The starting design was an antibody Fv set against a DUF1922 domain-containing protein from Thermoprotei, with its heavy (VH) and light (VL) variable domains both meeting the target. Every structure and binding effect described here was computed, not measured. Residues are numbered sequentially along each chain, not by an antibody numbering scheme.

Target sequence: MVSYKIVRCPFCRGILAVKVGQKTKTCTYCGKRIKVSSLKALALAKDSKEAGLMVRFLKAKEAGLAHELYRSEKLKDRAQRI

Starting design: VH: QVQLVQSGAEVKKPGASVKVSCKASGYTFTDADAHWVRQAPGQGLEWMGRIYEDLNIIKYAPRLQDRVTMTRDTSTSTVYMELSSLRSEDTAVYYCARSRNPPSEYWGQGTTVTVSS VL: DVVMTQSPLSLPVTLGQPASISCKSSQSLVNSFGENTLNWFQQRPGQSPRRLIYWATERSSGVPDRFSGSGSGTDFTLKISRVEAEDVGVYYCMQTHGSLGTFGQGTRLEIK

The two are predicted to dock like this:
Amino acid sequence: MVSYKIVRCPFCRGILAVKVGQKTKTCTYCGKRIKVSSLKALALAKDSKEAGLMVRFLKAKEAGLAHELYRSEKLKDRAQRI
Amino acid sequence: QVQLVQSGAEVKKPGASVKVSCKASGYTFTDADAHWVRQAPGQGLEWMGRIYEDLNIIKYAPRLQDRVTMTRDTSTSTVYMELSSLRSEDTAVYYCARSRNPPSEYWGQGTTVTVSS
Amino acid sequence: DVVMTQSPLSLPVTLGQPASISCKSSQSLVNSFGENTLNWFQQRPGQSPRRLIYWATERSSGVPDRFSGSGSGTDFTLKISRVEAEDVGVYYCMQTHGSLGTFGQGTRLEIK
């Protein structure tokens, strides 16, 4: 069951999570109110924990640090992989 | 109004270390990245490194990575830059900057570090 | 290593006239989201640097609309449509593609 989508703010391009079905959200980066219902999802997440991980992953991908972040998160979450 | 306040000027001998602080005045930057940039007399800007706050990753300029350490104290909204094994070519003004993705960005006033024998 | 090359390095301009500064990178600055990771900074005499433009074209808060950025990939331009006395200073392009930053050499803008 998907509870969150990850979107990009149309005003400042910040990456944020919103709940599926949510119509508006105030951007935590630029403070502008966004109509989030029509925004394209960059990713989907089942809960707030996964949404937070996905936001960090997409920020890392934008910075060219996805591999470094994956190694760090893999060590923290190793029990979930095996 | 938010300002970044850096520690005062330093005079050092070659081989010593220097640690420059940068404190956010009246504002908490728990989610803003930190940059350190230096400028030798009469020269352009040189990027030294960046703390990716949300990612908990620190990246250094390859030229400096063996001598520079960047740290932070989130309880005081302060970041630090330490440069070891100082040389005369390290004489510069050292700037800190804090930014969120985007557009908020603030710069410190600069800290003059002079390395002379 | 990404090399950033600015031209001209010195730019005398008559007050009220346009100014244009070129910045070229040794590699494409387009990230995985299709955005150009190129910034422009201004440093006025005796002051700290200030970001004017991010993502090649977006003005930072409080930057006058006479400043504009353009270009993509490896070729970028900063334009000032009508130079004012307060625009005197040094202008730097800076790439943040990947995890490492690099400044250009700087362009000194002066009123002639």
């Amino acid at each position: 069951m998907v509870s969150y989508k990850i979107v990009r703010c149309p005003f400042c391009r910040g990456i944020l999570a919103v709940k599926v079905g949510q119509k508006t959200k105030t951007c935590t980066y630029c403070g502008k109110r966004i109509k989030v219902s029509s925004l394209k999802a960059l990713a989907l997440a089942k809960d707030s924990k996964e949404a937070g991980l996905m936001v960090r992953f997409l920020k890392a991908k934008e910075a060219g640090l996805a591999h470094e972040l994956y190694r760090s998160e893999k060590l923290k979450d190793r029990a979930q992989r095996i | 109004q938010v300002q970044l306040v850096q520690s005062g000027a330093e005079v050092k001998k070659p081989g010593a270390s220097v640690k420059v602080s940068c404190k956010a005045s009246g504002y908490t930057f728990t989610d803003a990245d930190a940059h350190w940039v230096r400028q030798a007399p009469g020269q352009g800007l040189e990027w030294m490194g960046r703390i990716y706050e949300d990612l908990n990753i620190i990246k250094y300029a390859p030229r400096l990575q063996d001598r520079v350490t960047m740290t932070r104290d989130t309880s005081t909204s302060t970041v630090y830059m330490e440069l070891s094994s100082l040389r005369s070519e390290d004489t510069a003004v050292y700037y800190c900057a804090r930014s969120r993705n985007p557009p908020s960005e603030y710069w410190g006033q600069g800290t003059t570090v002079t390395v002379s024998s | 290593d990404v090399v950033m090359t600015q031209s001209p390095l010195s730019l005398p301009v008559t007050l009220g006239q346009p100014a244009s500064i070129s910045c070229k990178s040794s590699q494409s600055l387009v990230n995985s989201f299709g955005e150009n990771t190129l910034n422009w900074f201004q440093q006025r005499p005796g002051q700290s640097p200030r970001r004017l433009i991010y993502w090649a074209t977006e003005r930072s808060s409080g930057v006058p609309d006479r400043f504009s950025g353009s270009g993509s990939g490896t070729d970028f331009t900063l334009k000032i449509s009508r130079v004012e006395a307060e625009d005197v200073g040094v202008y730097y392009c800076m790439q943040t593609h990947g995890s490492l930053g690099t400044f250009g050499q700087g362009t000194r803008l002066e009123i002639k």

VH CDR-H2 lay along a helical part of the target. There VH Tyr52, Leu55 and Ile57 covered a surface formed by target Arg56, Ala60, Ala63, Leu65 and Glu68, flanked by salt bridges from VH Asp54 to target Lys59 and from VH Lys59 to target Glu68. In CDR-H3, VH Arg100 hydrogen-bonded to the backbone of target Thr28.

VL Phe33 rested against target Arg8, Leu58 and Glu62, while VL Glu35, Trp55 and Glu58 gathered around target Arg13. In CDR-L3, VL Ser99 met the backbone of target Ala63. This design served as the first running best.

## VH Y52L

The first variant, VH Y52L, tended to worsen predicted binding. The ring of VH Tyr52 had lain against target Ala63 and Leu65, and with leucine in its place the complex could not be modelled with confidence. Leucine is also hydrophobic, so the size or flatness of the ring may have mattered.

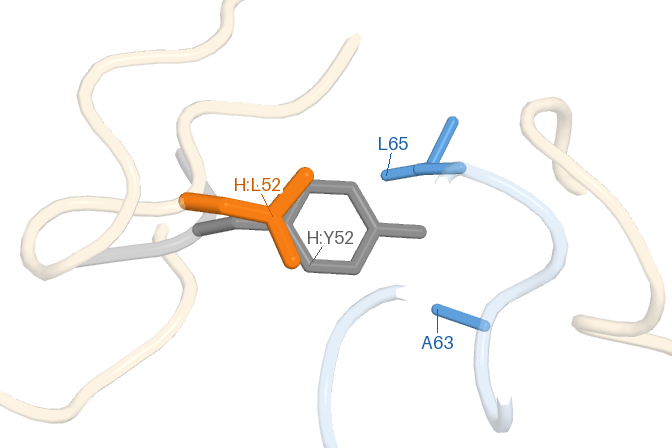
VH Y52L beside target Ala63 and Leu65, with the old side chain in gray, the new one in orange and the target's residues in blue. These views use one predicted model apiece and draw its polar contacts as dashes; only those that persist from model to model count as bonds in the text.

## VL S99D

VL S99D, compared with the running best, was predicted to reduce affinity for the target. VL Ser99 had made a backbone-to-backbone hydrogen bond with target Ala63 and leaned on Leu65. No reliable pose emerged for the aspartate variant, possibly because a carboxylate is costly to bury against such nonpolar side chains.

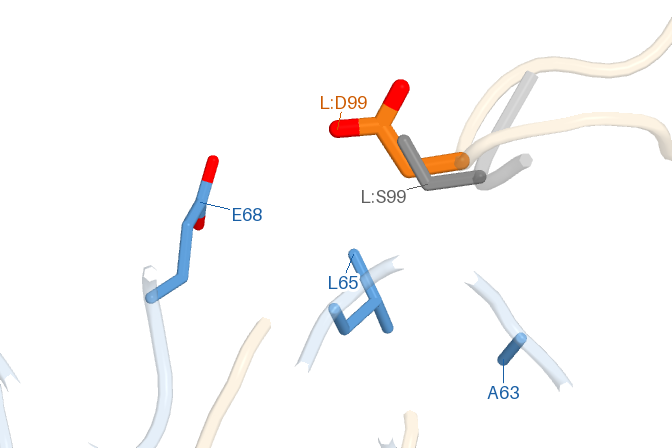
VL S99D with target Ala63, Leu65 and Glu68.

## VL E35D

Relative to the running best, VL E35D strengthened the modelled association with the target. Both acids at this CDR-L1 position formed salt bridges with target Arg8 and Arg13, and both lay near the like charge of target Glu62. The shorter aspartate also fitted against Arg13, while VH Leu55 gained contact with target Leu69. The benefit may therefore have come from closer packing with the same charge pairing. The edit was carried forward.

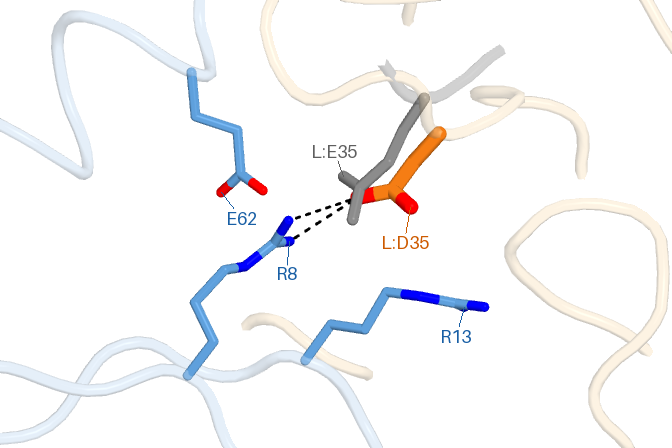
VL E35D among target Arg8, Arg13 and Glu62.

## VH K59M/N101Y

On this prediction, VH K59M/N101Y would make binding much weaker. VH Lys59 had lain against target Leu65 and paired with Glu68, while VH Asn101 in CDR-H3 had hydrogen-bonded to target Glu62. The variant could not be placed reliably. Methionine cannot form the salt bridge, and tyrosine needs more room than asparagine, but the two effects were not separated.

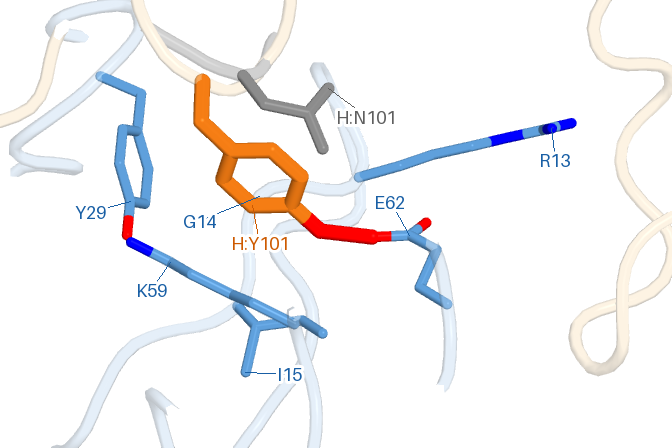
VH N101Y with nearby target residues, including Arg13, Tyr29 and Glu62.

## VH L55W/R100L

With VH L55W/R100L on the binder, predicted binding was down against the running best. VH Leu55 had nestled among target Arg56, Ala60, Leu65 and Leu69, and VH Arg100 had bonded to the backbone of target Thr28. The new pose was uncertain. Tryptophan may have crowded a site suited to leucine, or the loss of the arginine's hydrogen bond may have been responsible.

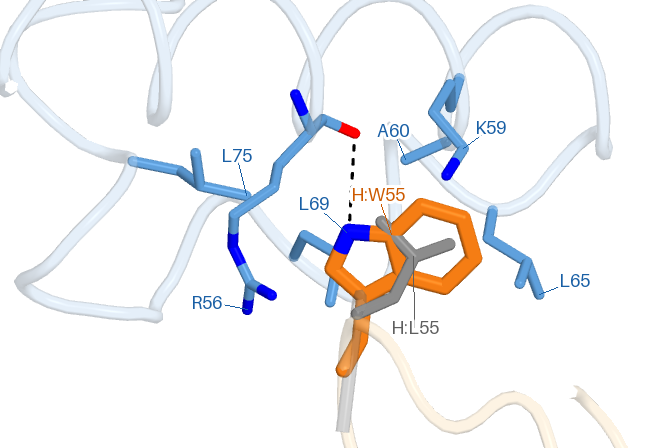
VH L55W with surrounding target residues, including Arg56, Ala60, Leu65 and Leu69.

## VL G98E/S99G

For the VL G98E/S99G variant, the computed affinity improved. In the running best, VL Ser99 still touched target Leu65 but no longer showed its backbone hydrogen bond to Ala63. Glycine gave up the former contact and restored the latter, perhaps because it allows backbone angles that other residues resist. VL Glu98 only grazed target Ala63, Gly64 and Leu65, much as Gly98 had grazed Ala63.

In CDR-L1, VL Asn31 and Ser32 gained hydrogen bonds to the backbone of target Glu62 and Lys61, respectively, although VL Asp35 lost its salt bridge to target Arg8. Neither edit was tested alone, and both were carried forward.

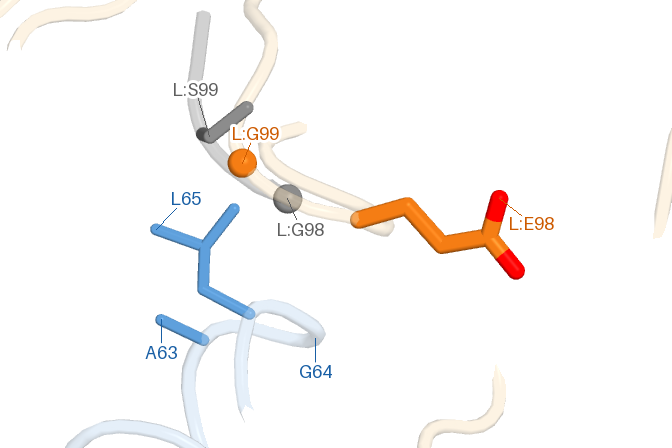
VL G98E/S99G beside target Ala63, Gly64 and Leu65.

## VH D54P/VL D35S

The next variant, VH D54P/VL D35S, tended to worsen predicted binding greatly. Proline kept the backbone hydrogen bond that VH Asp54 had made to target Arg56, but lost the salt bridge to target Lys59. VL Ser35 lost the bridge to target Arg13 and merely brushed Glu62. The pose shifted, bringing VH Arg50 to target Ala63 and Leu65 while drawing VH Leu55 away from target Arg56 and Ala60. Removing a charge pair from each domain plausibly unsettled the fit, though the share of each edit remained unknown.

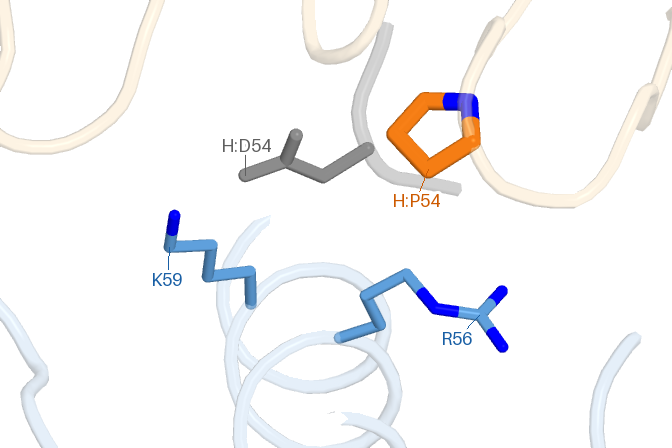
VH D54P with target Arg56 and Lys59.

## VH Y52V/L55D

VH Y52V/L55D, compared with the running best, was predicted to reduce affinity sharply. Both original side chains had contacted target Leu65, and VH Leu55 had also covered target Arg56 and Ala60. No dependable structure was obtained. Shrinking one residue and charging the other probably deprived this helical surface of much of its nonpolar cover.

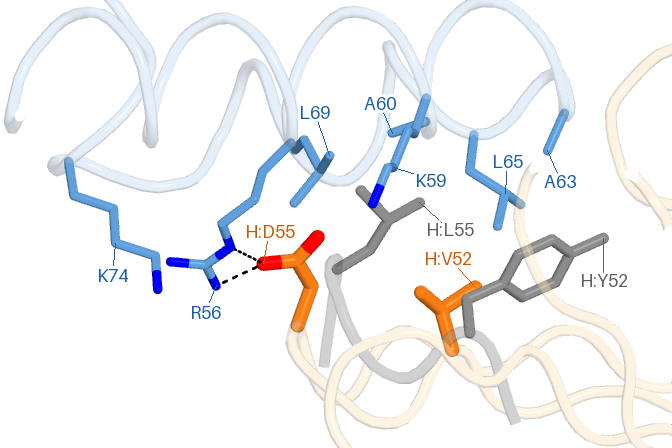
VH Y52V/L55D facing target residues that include Arg56, Ala60, Ala63 and Leu65.

## VH Y52I/N101G

Relative to the running best, VH Y52I/N101G weakened the computed association. Isoleucine scarcely reached target Leu65, where the tyrosine had packed, and glycine retained little of the contact between VH Asn101 and target Tyr29. VH Pro102 gained contact with target Gly14 and Tyr29, and VH Leu55 with target Lys59, but these gains apparently did not compensate for the smaller side chains.

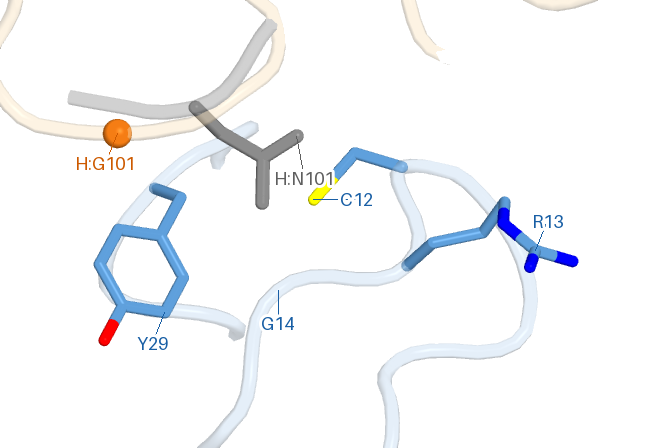
VH N101G near target Cys12, Arg13, Gly14 and Tyr29.

## VH Y52V

On this prediction, VH Y52V alone would make binding much weaker. Replacing the ring that had rested on target Leu65 left no trustworthy pose. Valine was thus sufficient for a large predicted loss without L55D, although this did not show L55D to be harmless. Together with the leucine and isoleucine variants, the result suggested that branched aliphatic side chains were poor substitutes for the ring.

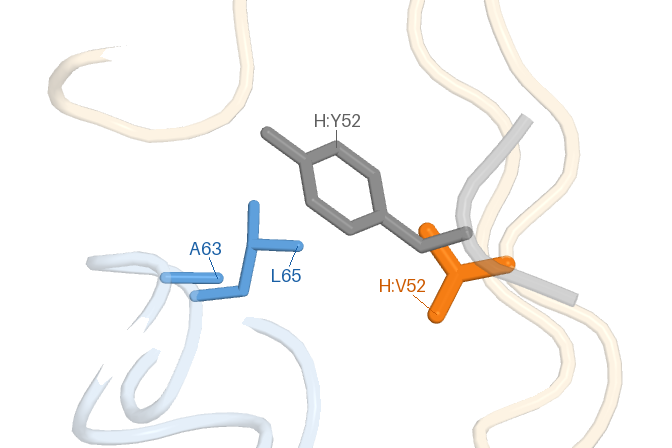
VH Y52V beside target Ala63 and Leu65.

## VL T37K/E58Y

With VL T37K/E58Y on the binder, predicted binding was up against the running best. VL Thr37 in CDR-L1 had made no consistent contact, whereas the longer lysine reached target Glu62 and formed a salt bridge. This put a positive partner beside an acid that lay close to VL Asp35. In CDR-L2, VL Tyr58 lay against target Arg13 as the glutamate had, now offering an aromatic ring, which generally suits arginine.

VH Pro102 also gained contact with target Cys12 and Gly14, and VH Pro103 with target Tyr29, while VL Ser32 let go of target Lys61. The new salt bridge was an attractive explanation, but its effect was not isolated. Both edits were carried forward.

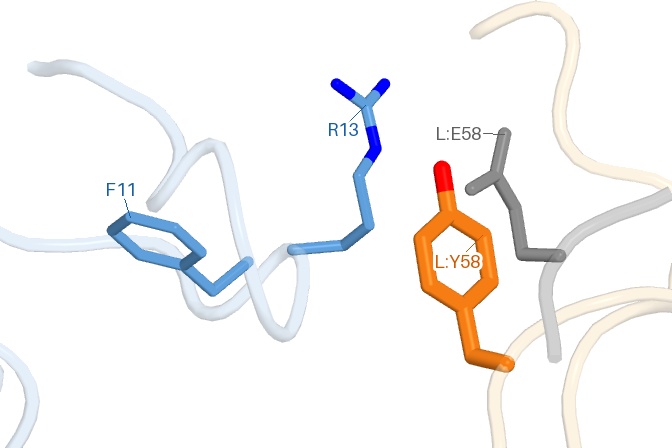
VL E58Y with target Phe11 and Arg13.

## VH I57L/VL F33W

For the VH I57L/VL F33W variant, the computed affinity declined. Leucine kept the contacts of VH Ile57 with target Leu65, Glu68 and Leu69. Tryptophan kept those of VL Phe33 with target Arg8, Leu58, Lys61 and Glu62, and extended to Ile15 and Leu42. Around target Glu62, however, VL Asn31 lost a hydrogen bond, and VL Lys37 exchanged its packing for a bond to the backbone. The larger ring may have disturbed this polar network, though a cost from the VH edit could not be excluded.

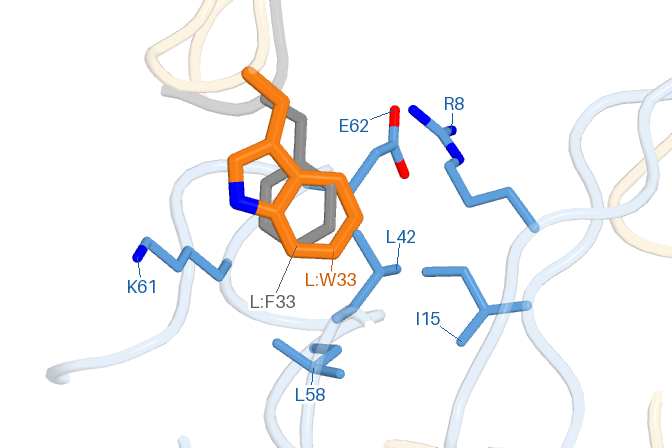
VL F33W among target Arg8, Ile15, Leu42, Leu58, Lys61 and Glu62.

## VH I57M/VL E98F

The pair VH I57M/VL E98F tended to worsen predicted binding. Methionine met target Leu65, Glu68 and Leu69 as isoleucine had, and VL Phe98 remained as marginal to target Ala63, Gly64 and Leu65 as the glutamate. The losses lay at target Glu62, which no longer had its salt bridge and packing with VL Lys37 or one hydrogen bond from VL Asn31. The contacts at the edited positions did not explain these changes.

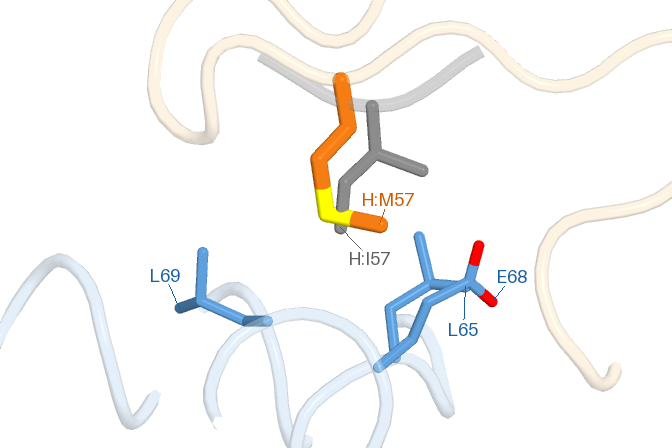
VH I57M against target Leu65, Glu68 and Leu69.

## VL Y54L/Y58W

VL Y54L/Y58W, compared with the running best, was predicted to reduce affinity. The framework residue VL Tyr54 had hydrogen-bonded to the backbone of target Cys12, whereas leucine, which lacks a hydroxyl, made no lasting contact. VL Trp58 stayed against target Arg13. The CDR-H3 prolines, VH Pro102 and Pro103, lost contacts with target Cys12, Gly14 and Tyr29, although VH Asn101 picked up Tyr29. A looser hold around Cys12 was a plausible cause, but it could not be assigned to either edit.

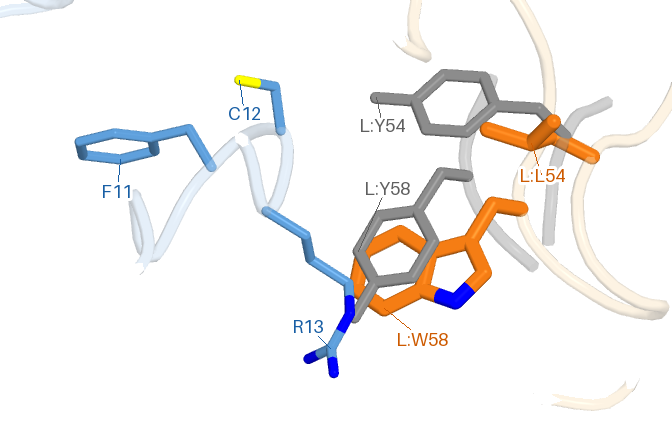
VL Y54L/Y58W beside target Phe11, Cys12 and Arg13.

## VH Y52F

Relative to the running best, VH Y52F did not appreciably alter the modelled association. Phenylalanine lay against target Leu65 just as tyrosine had. Set beside the aliphatic replacements, this implied that the ring mattered and the hydroxyl contributed little. The running best kept its tyrosine.

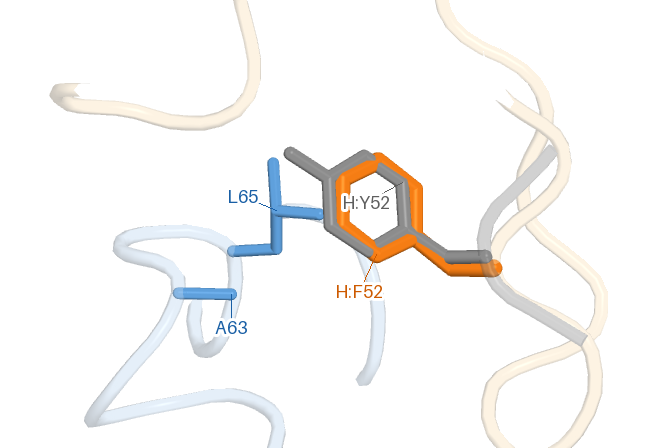
VH Y52F with target Ala63 and Leu65.

## VL D35E/W55F

On this prediction, VL D35E/W55F would leave binding about the same. VL Asp35 had by now been pairing with target Arg8 alone, and glutamate bridged to both Arg8 and Arg13 while remaining near Glu62. In CDR-L2, phenylalanine preserved the contacts of VL Trp55 with target Arg13 and Glu62. The earlier advantage of aspartate may have depended on its surroundings, or the two edits may have offset each other. Neither was carried forward.

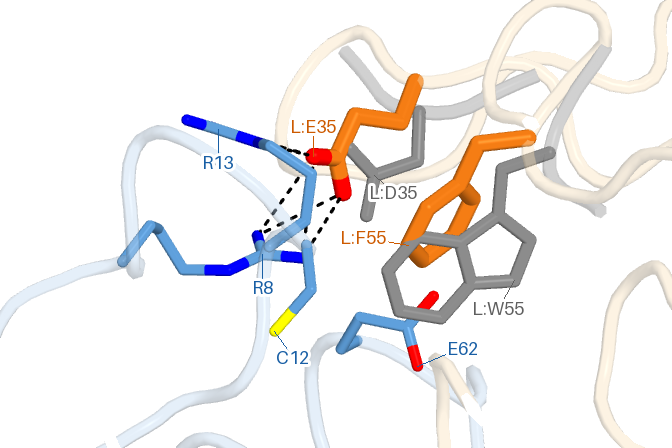
VL D35E/W55F among target Arg8, Cys12, Arg13 and Glu62.

## The final design and its interface

The best design overall carried VL E35D/T37K/E58Y/G98E/S99G with an unchanged VH. It was predicted to bind far better than the starting design, and its interface was modelled with confidence.

Final design: VH: QVQLVQSGAEVKKPGASVKVSCKASGYTFTDADAHWVRQAPGQGLEWMGRIYEDLNIIKYAPRLQDRVTMTRDTSTSTVYMELSSLRSEDTAVYYCARSRNPPSEYWGQGTTVTVSS VL: DVVMTQSPLSLPVTLGQPASISCKSSQSLVNSFGDNKLNWFQQRPGQSPRRLIYWATYRSSGVPDRFSGSGSGTDFTLKISRVEAEDVGVYYCMQTHEGLGTFGQGTRLEIK

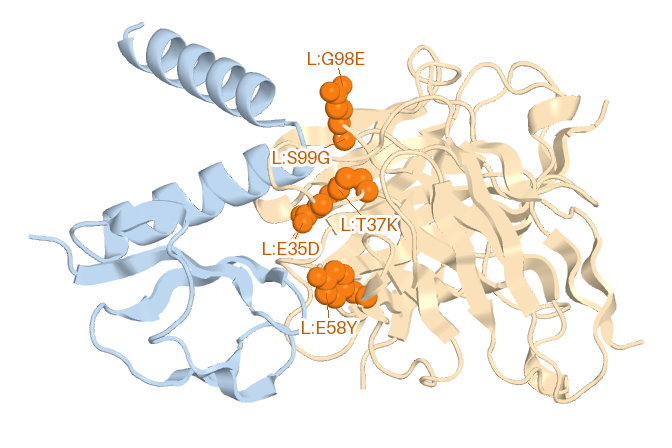
The whole final complex, with the target in pale blue, the binder in pale orange and the side chains that differ from the start as orange spheres.

On the VH side, the predictions favored nonpolar cover for the target's helical surface around Ala60, Leu65 and Leu69. This came from an aromatic ring at position 52, either tyrosine or phenylalanine, together with Leu55 and Ile57. Complementary charges bordered the patch, with VH Asp54 facing target Lys59 and VH Lys59 facing target Glu68. VH Pro102 and Pro103, along with the hydrogen bond from VL Tyr54, held the target loops around Cys12 and Tyr29.

On the VL side, they favored an acid at position 35 for target Arg8 and Arg13, with Lys37 and Asn31 engaging target Glu62. Aromatic side chains at VL positions 33, 55 and 58 lay against these same charged residues, and VL Gly99 met the backbone of target Ala63. Several of these preferences rested on paired edits and were correspondingly less certain.

The predictions most directly disfavored branched aliphatic residues at VH 52 and aspartate at VL 99. Paired edits also argued against removing the salt bridges or VL Tyr54, and against enlarging VH Leu55 or VL Phe33 to tryptophan. Matching the target's charges and shape appeared to count for more than reaching additional residues.